# Fitting an antibody to a carbohydrate-binding protein

The surface we are looking at is a patch of beta strands and adjoining loops, where aromatic side chains lie among small and polar ones. It belongs to a carbohydrate-binding protein from Bacteroidota, possibly a single domain of it, and our binder is an antibody Fv.

Target: MSGVQTENCSEGGLNVGWIDAGDWMAYNSINFPASGTYRIEYRVASISGATLSSDLNSGSIQLGQVTIPATGGWQNWTTVSQTVTINAGTYNFGIYAVTGGWNINWFKIYQ

Starting binder: VH: QVQLVESGAEVKKPGSSVKVSCKASGGTFSKFIISWVRQAPGRGLEWMGRFSAYYDLTNYAQNFPGRVTITADKSTSTVYMELRSLTSDDTAVYYCARNKGYTYFDVWGQGTMVTVSS VL: AIRMTQSPSTLSASVGDRVTITCRASQTINSFLAWYQQKPGKAPKLLIYDATTLESGVPSRFSGSGSGTEFTLTISSLQPDDFATYYCQQGNSGAQYTFGQGTRLEIK

A model of the two together, with the target as the first chain:
Amino acid sequence: MSGVQTENCSEGGLNVGWIDAGDWMAYNSINFPASGTYRIEYRVASISGATLSSDLNSGSIQLGQVTIPATGGWQNWTTVSQTVTINAGTYNFGIYAVTGGWNINWFKIYQ
Amino acid sequence: QVQLVESGAEVKKPGSSVKVSCKASGGTFSKFIISWVRQAPGRGLEWMGRFSAYYDLTNYAQNFPGRVTITADKSTSTVYMELRSLTSDDTAVYYCARNKGYTYFDVWGQGTMVTVSS
Amino acid sequence: AIRMTQSPSTLSASVGDRVTITCRASQTINSFLAWYQQKPGKAPKLLIYDATTLESGVPSRFSGSGSGTEFTLTISSLQPDDFATYYCQQGNSGAQYTFGQGTRLEIK
């Protein structure tokens, strides 16, 4: 297995139960060493389903939306993914709640 | 160049509401995030909430539960902040500010003084 | 909410001095920290974001450092235009934005 893995970054005072529409998670200084195609996986749960969006530099570069299926429970985890093209560089990586009502355990970025 | 221009100063009685406007010019409003930040005289800065034009979403600071409503008119590139149930503790300058992305504030309005007195 | 505490509250200095203002967060905010300058009767002005990055148009005598819970704003050679109040602000993921209480930089 090969891929660029990124650790979960900052903690607010409100973790799993805080993902409402318009919330975000941002991660400083994420390096993409080569221009090309990347796959990003999100380990998520949602009772009714939801939509997240990802971006670079706080929305300056939109990476697209990802649908989170209804998993029936706040800890019924599933993995959703997207494939994106990213130019080499270092960015702040962002995960934005287009809708609320979901939890995230981790994300991983693969080349 | 992005500019934010706020409505004029207001004098209000306790128990009433105030609605401040913030008109944006320059840039692409549909990509803006606009926050409201207030400052009581001689005091620090306090975030009140934000509106994201891109997602059409609004989020509020936890320290104003149920008292703040932020709305927008995209056709006029204007964001509004309404603060209800005013007390003298709400006397402050109210700023609108564009978020730099969604974390910081890089463009500020001139501020709107709201005075609450009986 | 993440409390931001600045020190000192007031700082007296002369033109040409090197000054340092610190900001402490009650929990880690990684590098999601900004510094603002505010003059009387004016809106705040963004100086530094992401702890160390200078906003466009800000003089290079301003610099920022730190990560986690402890952050520093440095002015390497104080100029007359730098007498103002300075605020730090955290924008950590999932947190409410909060500001430090401010540091007033006065002429000696």
């Amino acid at each position: 297995m090969s891929g660029v893995q990124t650790e979960n970054c900052s903690e607010g005072g409100l973790n799993v139960g805080w993902i409402d529409a318009g919330d975000w998670m941002a991660y400083n200084s994420i390096n993409f060493p080569a221009s090309g195609t990347y796959r990003i996986e999100y380990r998520v749960a949602s009772i009714s389903g939801a939509t997240l969006s990802s971006d670079l530099n706080s929305g300056s570069i939109q990476l697209g939306q990802v649908t989170i299926p209804a998993t029936g429970g706040w800890q019924n985890w599933t993995t959703v993914s997207q494939t994106v093209t990213i130019n080499a560089g270092t960015y702040n990586f962002g995960i934005y709640a287009v809708t609320g009502g979901w939890n995230i355990n981790w994300f991983k970025i693969y080349q | 160049q992005v500019q934010l221009v706020e409505s004029g100063a207001e004098v209000k009685k306790p128990g009433s509401s105030v609605k401040v406007s913030c008109k944006a010019s320059g840039g692409t409003f549909s990509k803006f995030i606009i926050s409201w930040v207030r400052q009581a005289p001689g005091r620090g800065l306090e975030w009140m909430g934000r509106f994201s034009a891109y997602y059409d979403l609004t989020n509020y600071a936890q320290n104003f539960p149920g008292r703040v409503t932020i709305t927008a008119d995209k056709s006029t590139s204007t964001v509004y902040m309404e603060l209800r149930s005013l007390t003298s503790d709400d006397t402050a300058v109210y700023y609108c500010a564009r978020n730099k992305g969604y974390t910081y504030f890089d463009v500020w309005g001139q501020g709107t003084m709201v005075t609450v007195s009986s | 909410a993440i409390r931001m505490t600045q020190s000192p509250s007031t700082l007296s200095a002369s033109v040409g001095d090197r000054v340092t203002i610190t900001c402490r967060a009650s929990q880690t905010i990684n590098s999601f920290l900004a510094w603002y300058q505010q003059k009387p009767g004016k809106a705040p002005k963004l100086l530094i974001y992401d702890a160390t990055t200078l906003e466009s148009g800000v003089p290079s005598r301003f610099s920022g450092s730190g990560s986690g819970t402890e952050f520093t704003l440095t002015i390497s050679s104080l100029q007359p235009d730098d007498f103002a109040t300075y605020y730090c602000q955290q924008g950590n993921s999932g947190a409410q934005y909060t500001f430090g209480q401010g540091t007033r930089l006065e002429i000696k």

Every structure here is a computed model, and every binding outcome a prediction drawn from it. Binder residues are marked HC or LC, for heavy or light chain, and unmarked residues are the target's. Numbering is sequential along each chain, not an antibody scheme. Each candidate is built on, and compared with, the best design so far, which we call the reference.

## 1. LC N30V

We begin in CDR-L1, where LC N30 just grazes E11 and N28. With valine there, the candidate ranks far lower and has no reliable pose. Valine cannot hydrogen-bond through its side chain, but such faint contacts do not explain so large a drop.

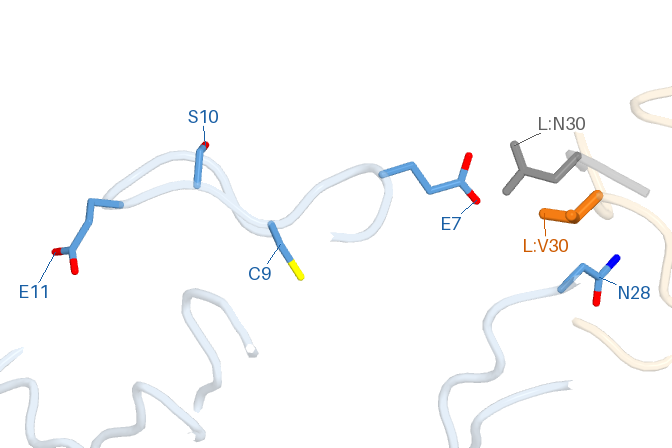
LC N30V near E11 and N28, with the old side chain gray, the new one orange and target residues blue. Throughout, dashed lines are the polar contacts of just the one model drawn; the description keeps to bonds found in a majority of the models.

## 2. LC Y97V

LC Y97, in CDR-L3, rests against W24, and the replacement is valine. The modelled interface deteriorates sharply, leaving the binder's placement uncertain. A short, branched side chain probably cannot reach the tryptophan as tyrosine does.

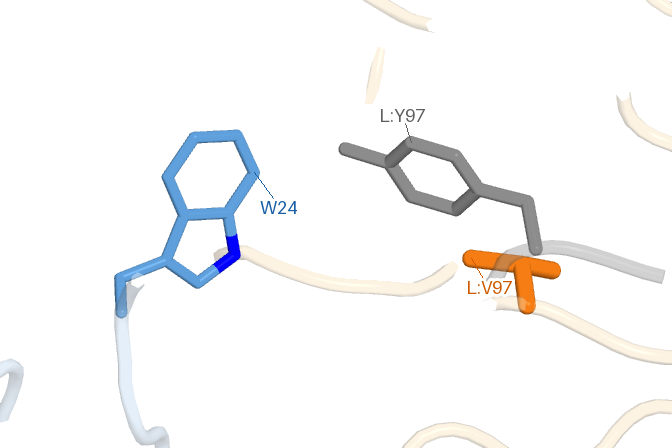
LC Y97V beside target W24.

## 3. HC Y55D

In CDR-H2, HC Y55 hydrogen-bonds to S53 and Q62 and lies against S53, Y96 and V98. Aspartate here ranks about level, and the reference stays. The binder adopts a different pose, however, with the aspartate against N57, so the tie does not show that it can do the tyrosine's job.

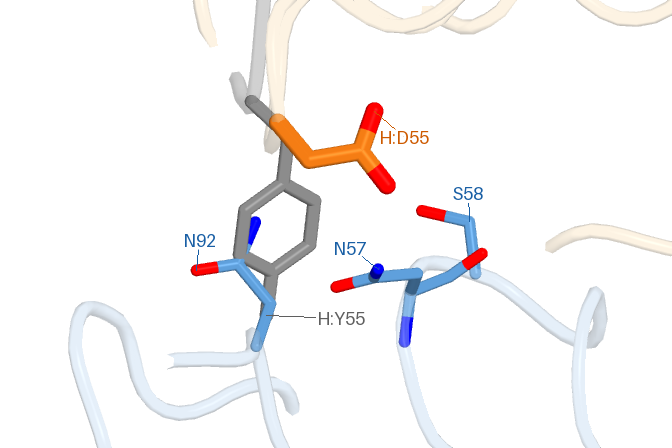
HC Y55D with target N57, S58 and N92, the old binder laid onto the new pose.

## 4. LC Y97I

Now isoleucine takes the place of the tyrosine that meets W24. This candidate is predicted to bind much worse, and no dependable pose emerges. As with valine, a branched aliphatic side chain appears to be a poor substitute.

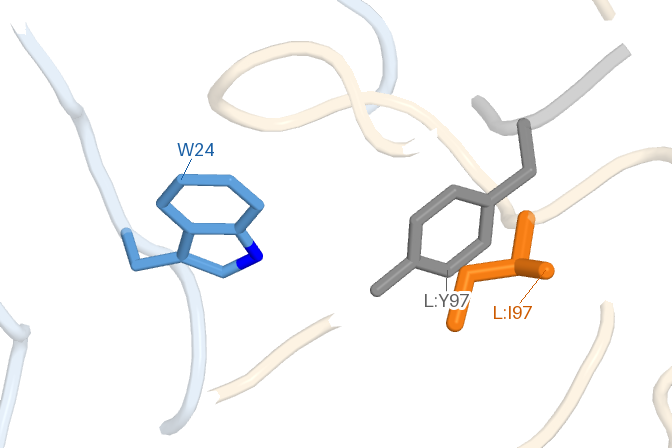
LC Y97I beside target W24.

## 5. HC N99G and LC F32N/Y97R

HC N99, in CDR-H3, has no lasting target contact; LC F32 lies against A26 and N28, and LC Y97 against W24. Together, the replacements improve the modelled interface greatly, giving us a new reference.

The pose shifts. LC N32 meets W24, LC R97 only brushes it, and HC G99 remains out of contact. HC R50 switches its hydrogen bond from the G22 backbone to Y96, and HC Y54 gains contact and a backbone hydrogen bond with Q65. Bonds from LC S31 to N28 and LC D50 to target N92 disappear. The new seating may explain the gain, though we cannot credit any single replacement.

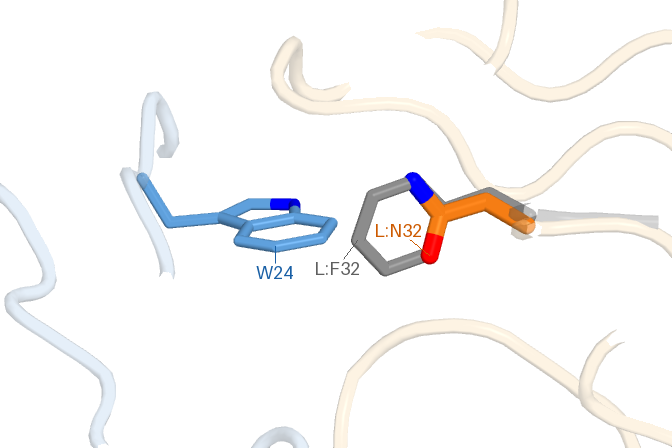
LC F32N with target W24, the old binder laid onto the new pose.

## 6. HC K31L

HC K31, in CDR-H1, makes no persistent contact with the target. Leucine is computed to be favorable, and we carry it forward. It touches Q62 only lightly. Trading a flexible, charged side chain for a nonpolar one may suit this edge, but the contact alone explains little.

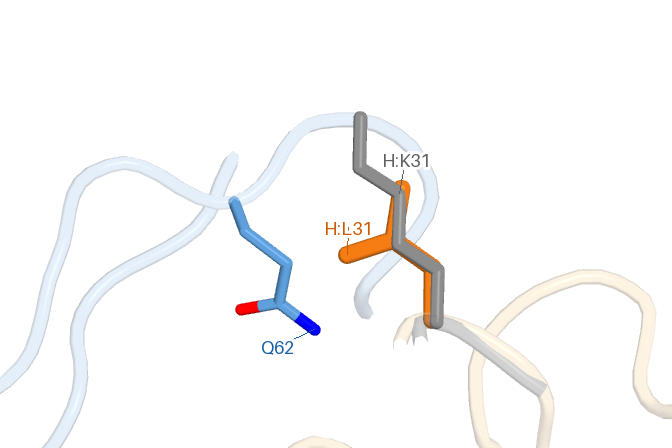
HC K31L near target Q62.

## 7. HC R50G and LC G91A/N92L

HC R50 hydrogen-bonds to Y96, while in CDR-L3, LC G91 grazes W24 and LC N92 bonds to it through the loop's backbone. The candidate ranks far below the reference, with no trustworthy pose. Losing the arginine's bond could be responsible, as could disturbing the loop beside W24.

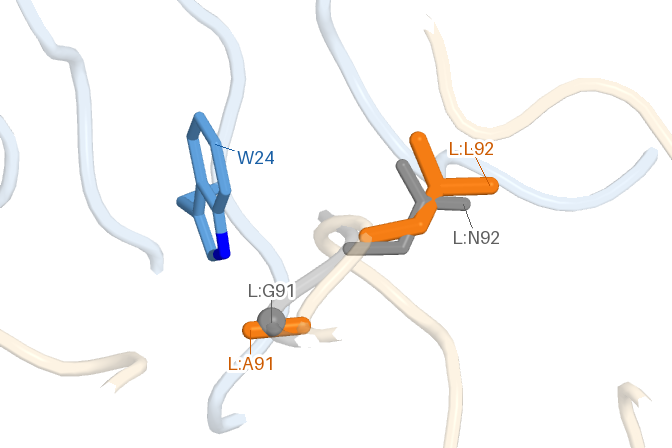
LC G91A/N92L near W24, the variant laid onto the earlier design's pose.

## 8. HC Y55E

HC Y55 currently covers S53, Y96 and V98 and hydrogen-bonds to Q62. Glutamate is computed to be strongly unfavorable, and the pose becomes uncertain. A carboxylate probably cannot replace a ring on this partly nonpolar patch. Remember that aspartate tied only on an earlier reference, and in another pose.

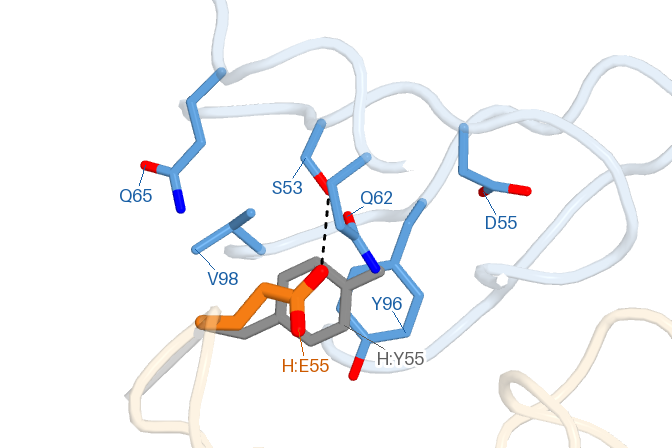
HC Y55E among target S53, Q62, Y96 and V98.

## 9. HC Y55R/G101R and LC A95V

The same tyrosine becomes arginine, as does HC G101, which skims S58, G59 and S60. LC A95, resting on G22, becomes valine. Predicted binding is far worse, without a settled pose. The missing ring is a plausible cause, although added bulk at either small residue could also crowd the target.

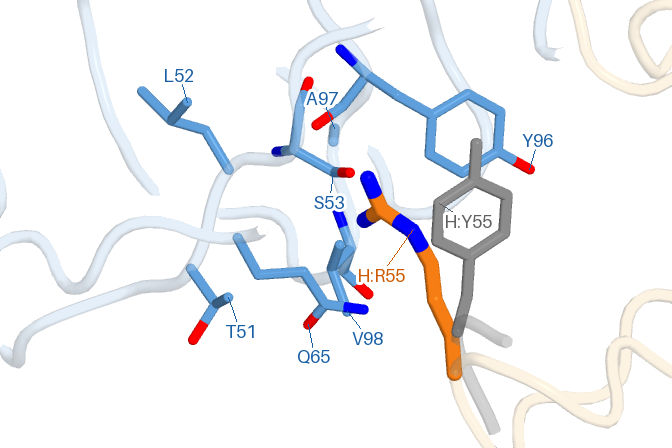
HC Y55R near S53, Y96 and V98, the variant laid onto the earlier design's pose.

## 10. HC L31V/S52I and LC G91L

These positions make only glancing contacts: HC L31 with Q62, HC S52 with Y96, and LC G91 with W24. The modelled interface deteriorates badly, and no reliable pose remains. Light contact need not mean spare room, and the larger side chains at HC 52 or LC 91 may not fit.

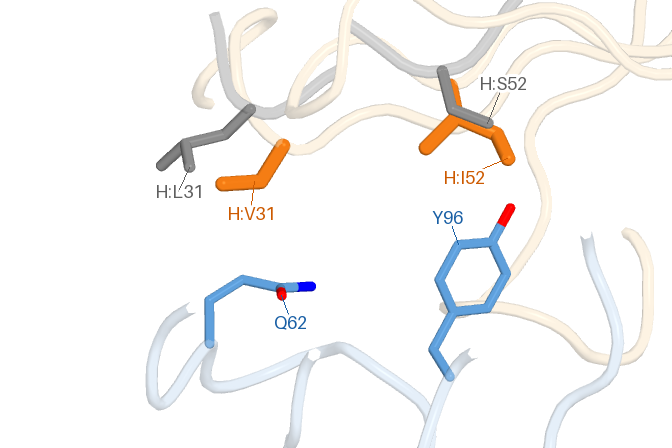
HC L31V/S52I with target Q62 and Y96.

## 11. LC N32Y/N92G/S93N

All these residues face W24. LC N32 lies against it, LC N92 and LC S93 bond to it through their backbones, and the serine also presses on it. The candidate ranks higher and becomes the reference.

LC Y32 keeps the contact with W24, and LC G92 keeps the backbone bond, which needs no side chain. LC N93 retains the backbone pairing and also bonds to the W24 backbone with its side chain. That bond or the aromatic contact may help, but their effects are not separated.

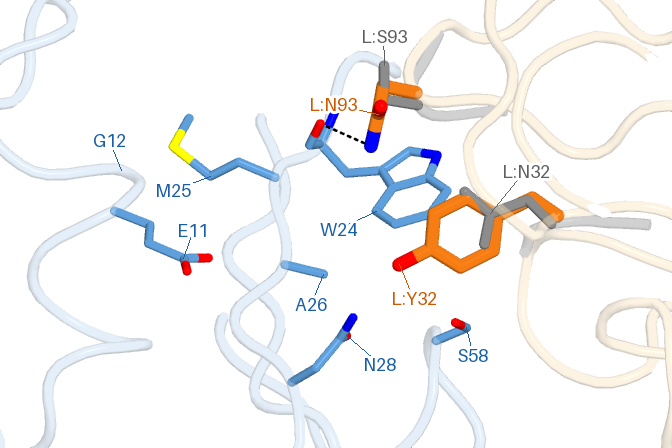
LC N32Y/S93N with target W24, M25, A26 and N28.

## 12. HC Y54Q/N59H/T103V

HC Y54 lies along Q62 and Q65 and hydrogen-bonds to Q65 and the G64 backbone. HC N59 bonds to the A21 backbone, and HC T103 contacts W24. This combination is predicted to bind much worse.

The histidine keeps the A21 bond, the valine touches W24 and S58, and HC L57 gains V98. But the glutamine engages only Q62, and LC A95 leaves G22. Losing the hold on G64 and Q65 is a likely contributor.

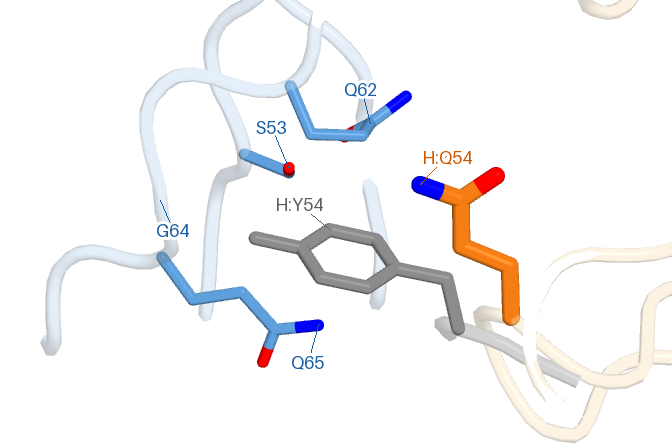
HC Y54Q with target S53, Q62, G64 and Q65.

## 13. HC Y102M and LC Y32K/G94S

HC Y102, in CDR-H3, nestles among W24, D55, S58, G59 and Y96, hydrogen-bonding to D55 and pairing backbones with S58. LC Y32 meets W24, and LC G94 skims G22, D23 and W24. The replacements prove strongly unfavorable in the model, which yields no dependable pose. Methionine lacks both ring and hydroxyl, making it a natural suspect, though the LC changes may share the blame.

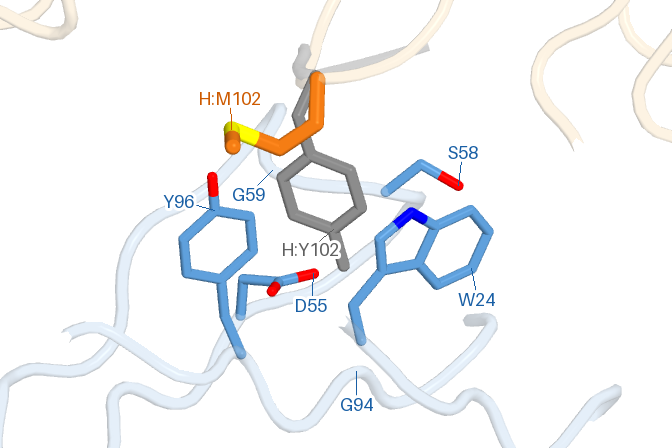
HC Y102M among W24, D55, S58 and Y96, the variant laid onto the earlier design's pose.

## 14. HC L57I and LC Y32H/G91P

HC L57 rests on A21, LC Y32 lies against W24, and LC G91 grazes that tryptophan. The candidate ranks far lower and cannot be placed with confidence. Proline may distort CDR-L3 by restricting its backbone. Every candidate replacing LC G91 has fared poorly, though always with other changes present.

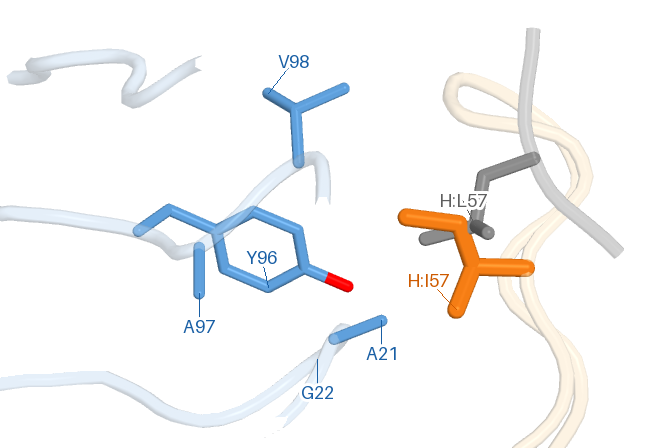
HC L57I near target A21, G22, Y96 and V98.

## 15. HC S52D/L57F/K100T

HC S52 brushes Y96, HC L57 sits on A21, and HC K100 just reaches S58. With these replacements, the modelled interface deteriorates markedly.

Yet contacts are gained. The aspartate bonds to Y96, the phenylalanine covers A21, G22 and Y96, and the threonine skims G59 and S60. HC R50 bonds to the G22 backbone, while HC Y55 bonds to S53 and reaches Q65. However, HC Y54 loses Q65, as in candidate 12. That loss, or the cost of burying a carboxylate, may outweigh the gains.

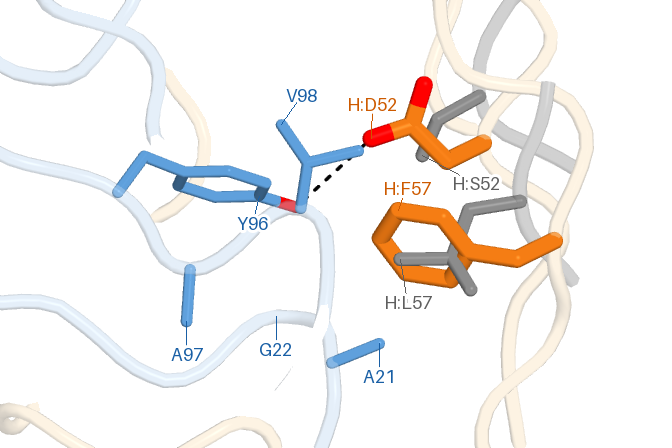
HC S52D/L57F with target A21, G22 and Y96.

## What this target asks of a binder

The best design is candidate 11, carrying HC K31L/N99G and LC F32Y/N92G/S93N/Y97R. It is predicted to bind far better than the start, with a confidently modelled interface.

Final binder: VH: QVQLVESGAEVKKPGSSVKVSCKASGGTFSLFIISWVRQAPGRGLEWMGRFSAYYDLTNYAQNFPGRVTITADKSTSTVYMELRSLTSDDTAVYYCARGKGYTYFDVWGQGTMVTVSS VL: AIRMTQSPSTLSASVGDRVTITCRASQTINSYLAWYQQKPGKAPKLLIYDATTLESGVPSRFSGSGSGTEFTLTISSLQPDDFATYYCQQGGNGAQRTFGQGTRLEIK

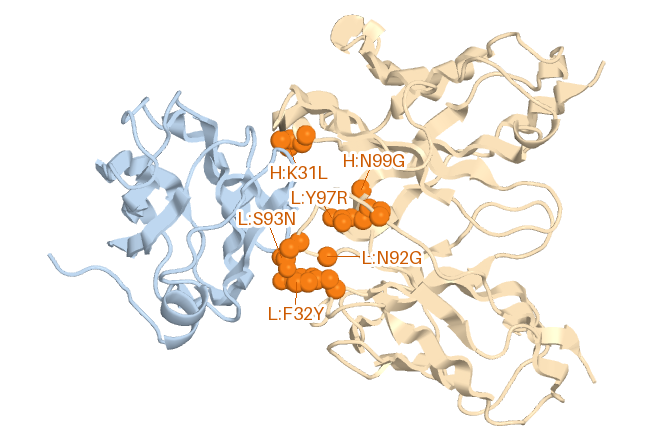
The final complex, target pale blue and binder pale orange, with side chains that differ from the start as orange spheres.

The predictions favor surrounding W24, with HC Y102, HC T103 and LC Y32 against it and LC G92 and LC N93 supplying hydrogen bonds. They also favor tyrosines that combine a broad ring with a polar group: HC Y102 at D55 and Y96, HC Y55 across S53, Q62, Y96 and V98, and HC Y54 at G64 and Q65. HC R50 offers Y96 a hydrogen bond, while nonpolar HC L57 and polar HC N59 hold A21. At the rim, leucine is preferred to lysine at HC 31.

In this pose, the models argue against charge at HC 55, loss of the HC Y54 hold on Q65 and, more tentatively, bulk at HC 52, HC 101, LC 91, LC 94 or LC 95. In the starting design, they also disfavor valine at LC 30 and valine or isoleucine at LC 97. Above all, they favor keeping these central contacts intact over simply adding more.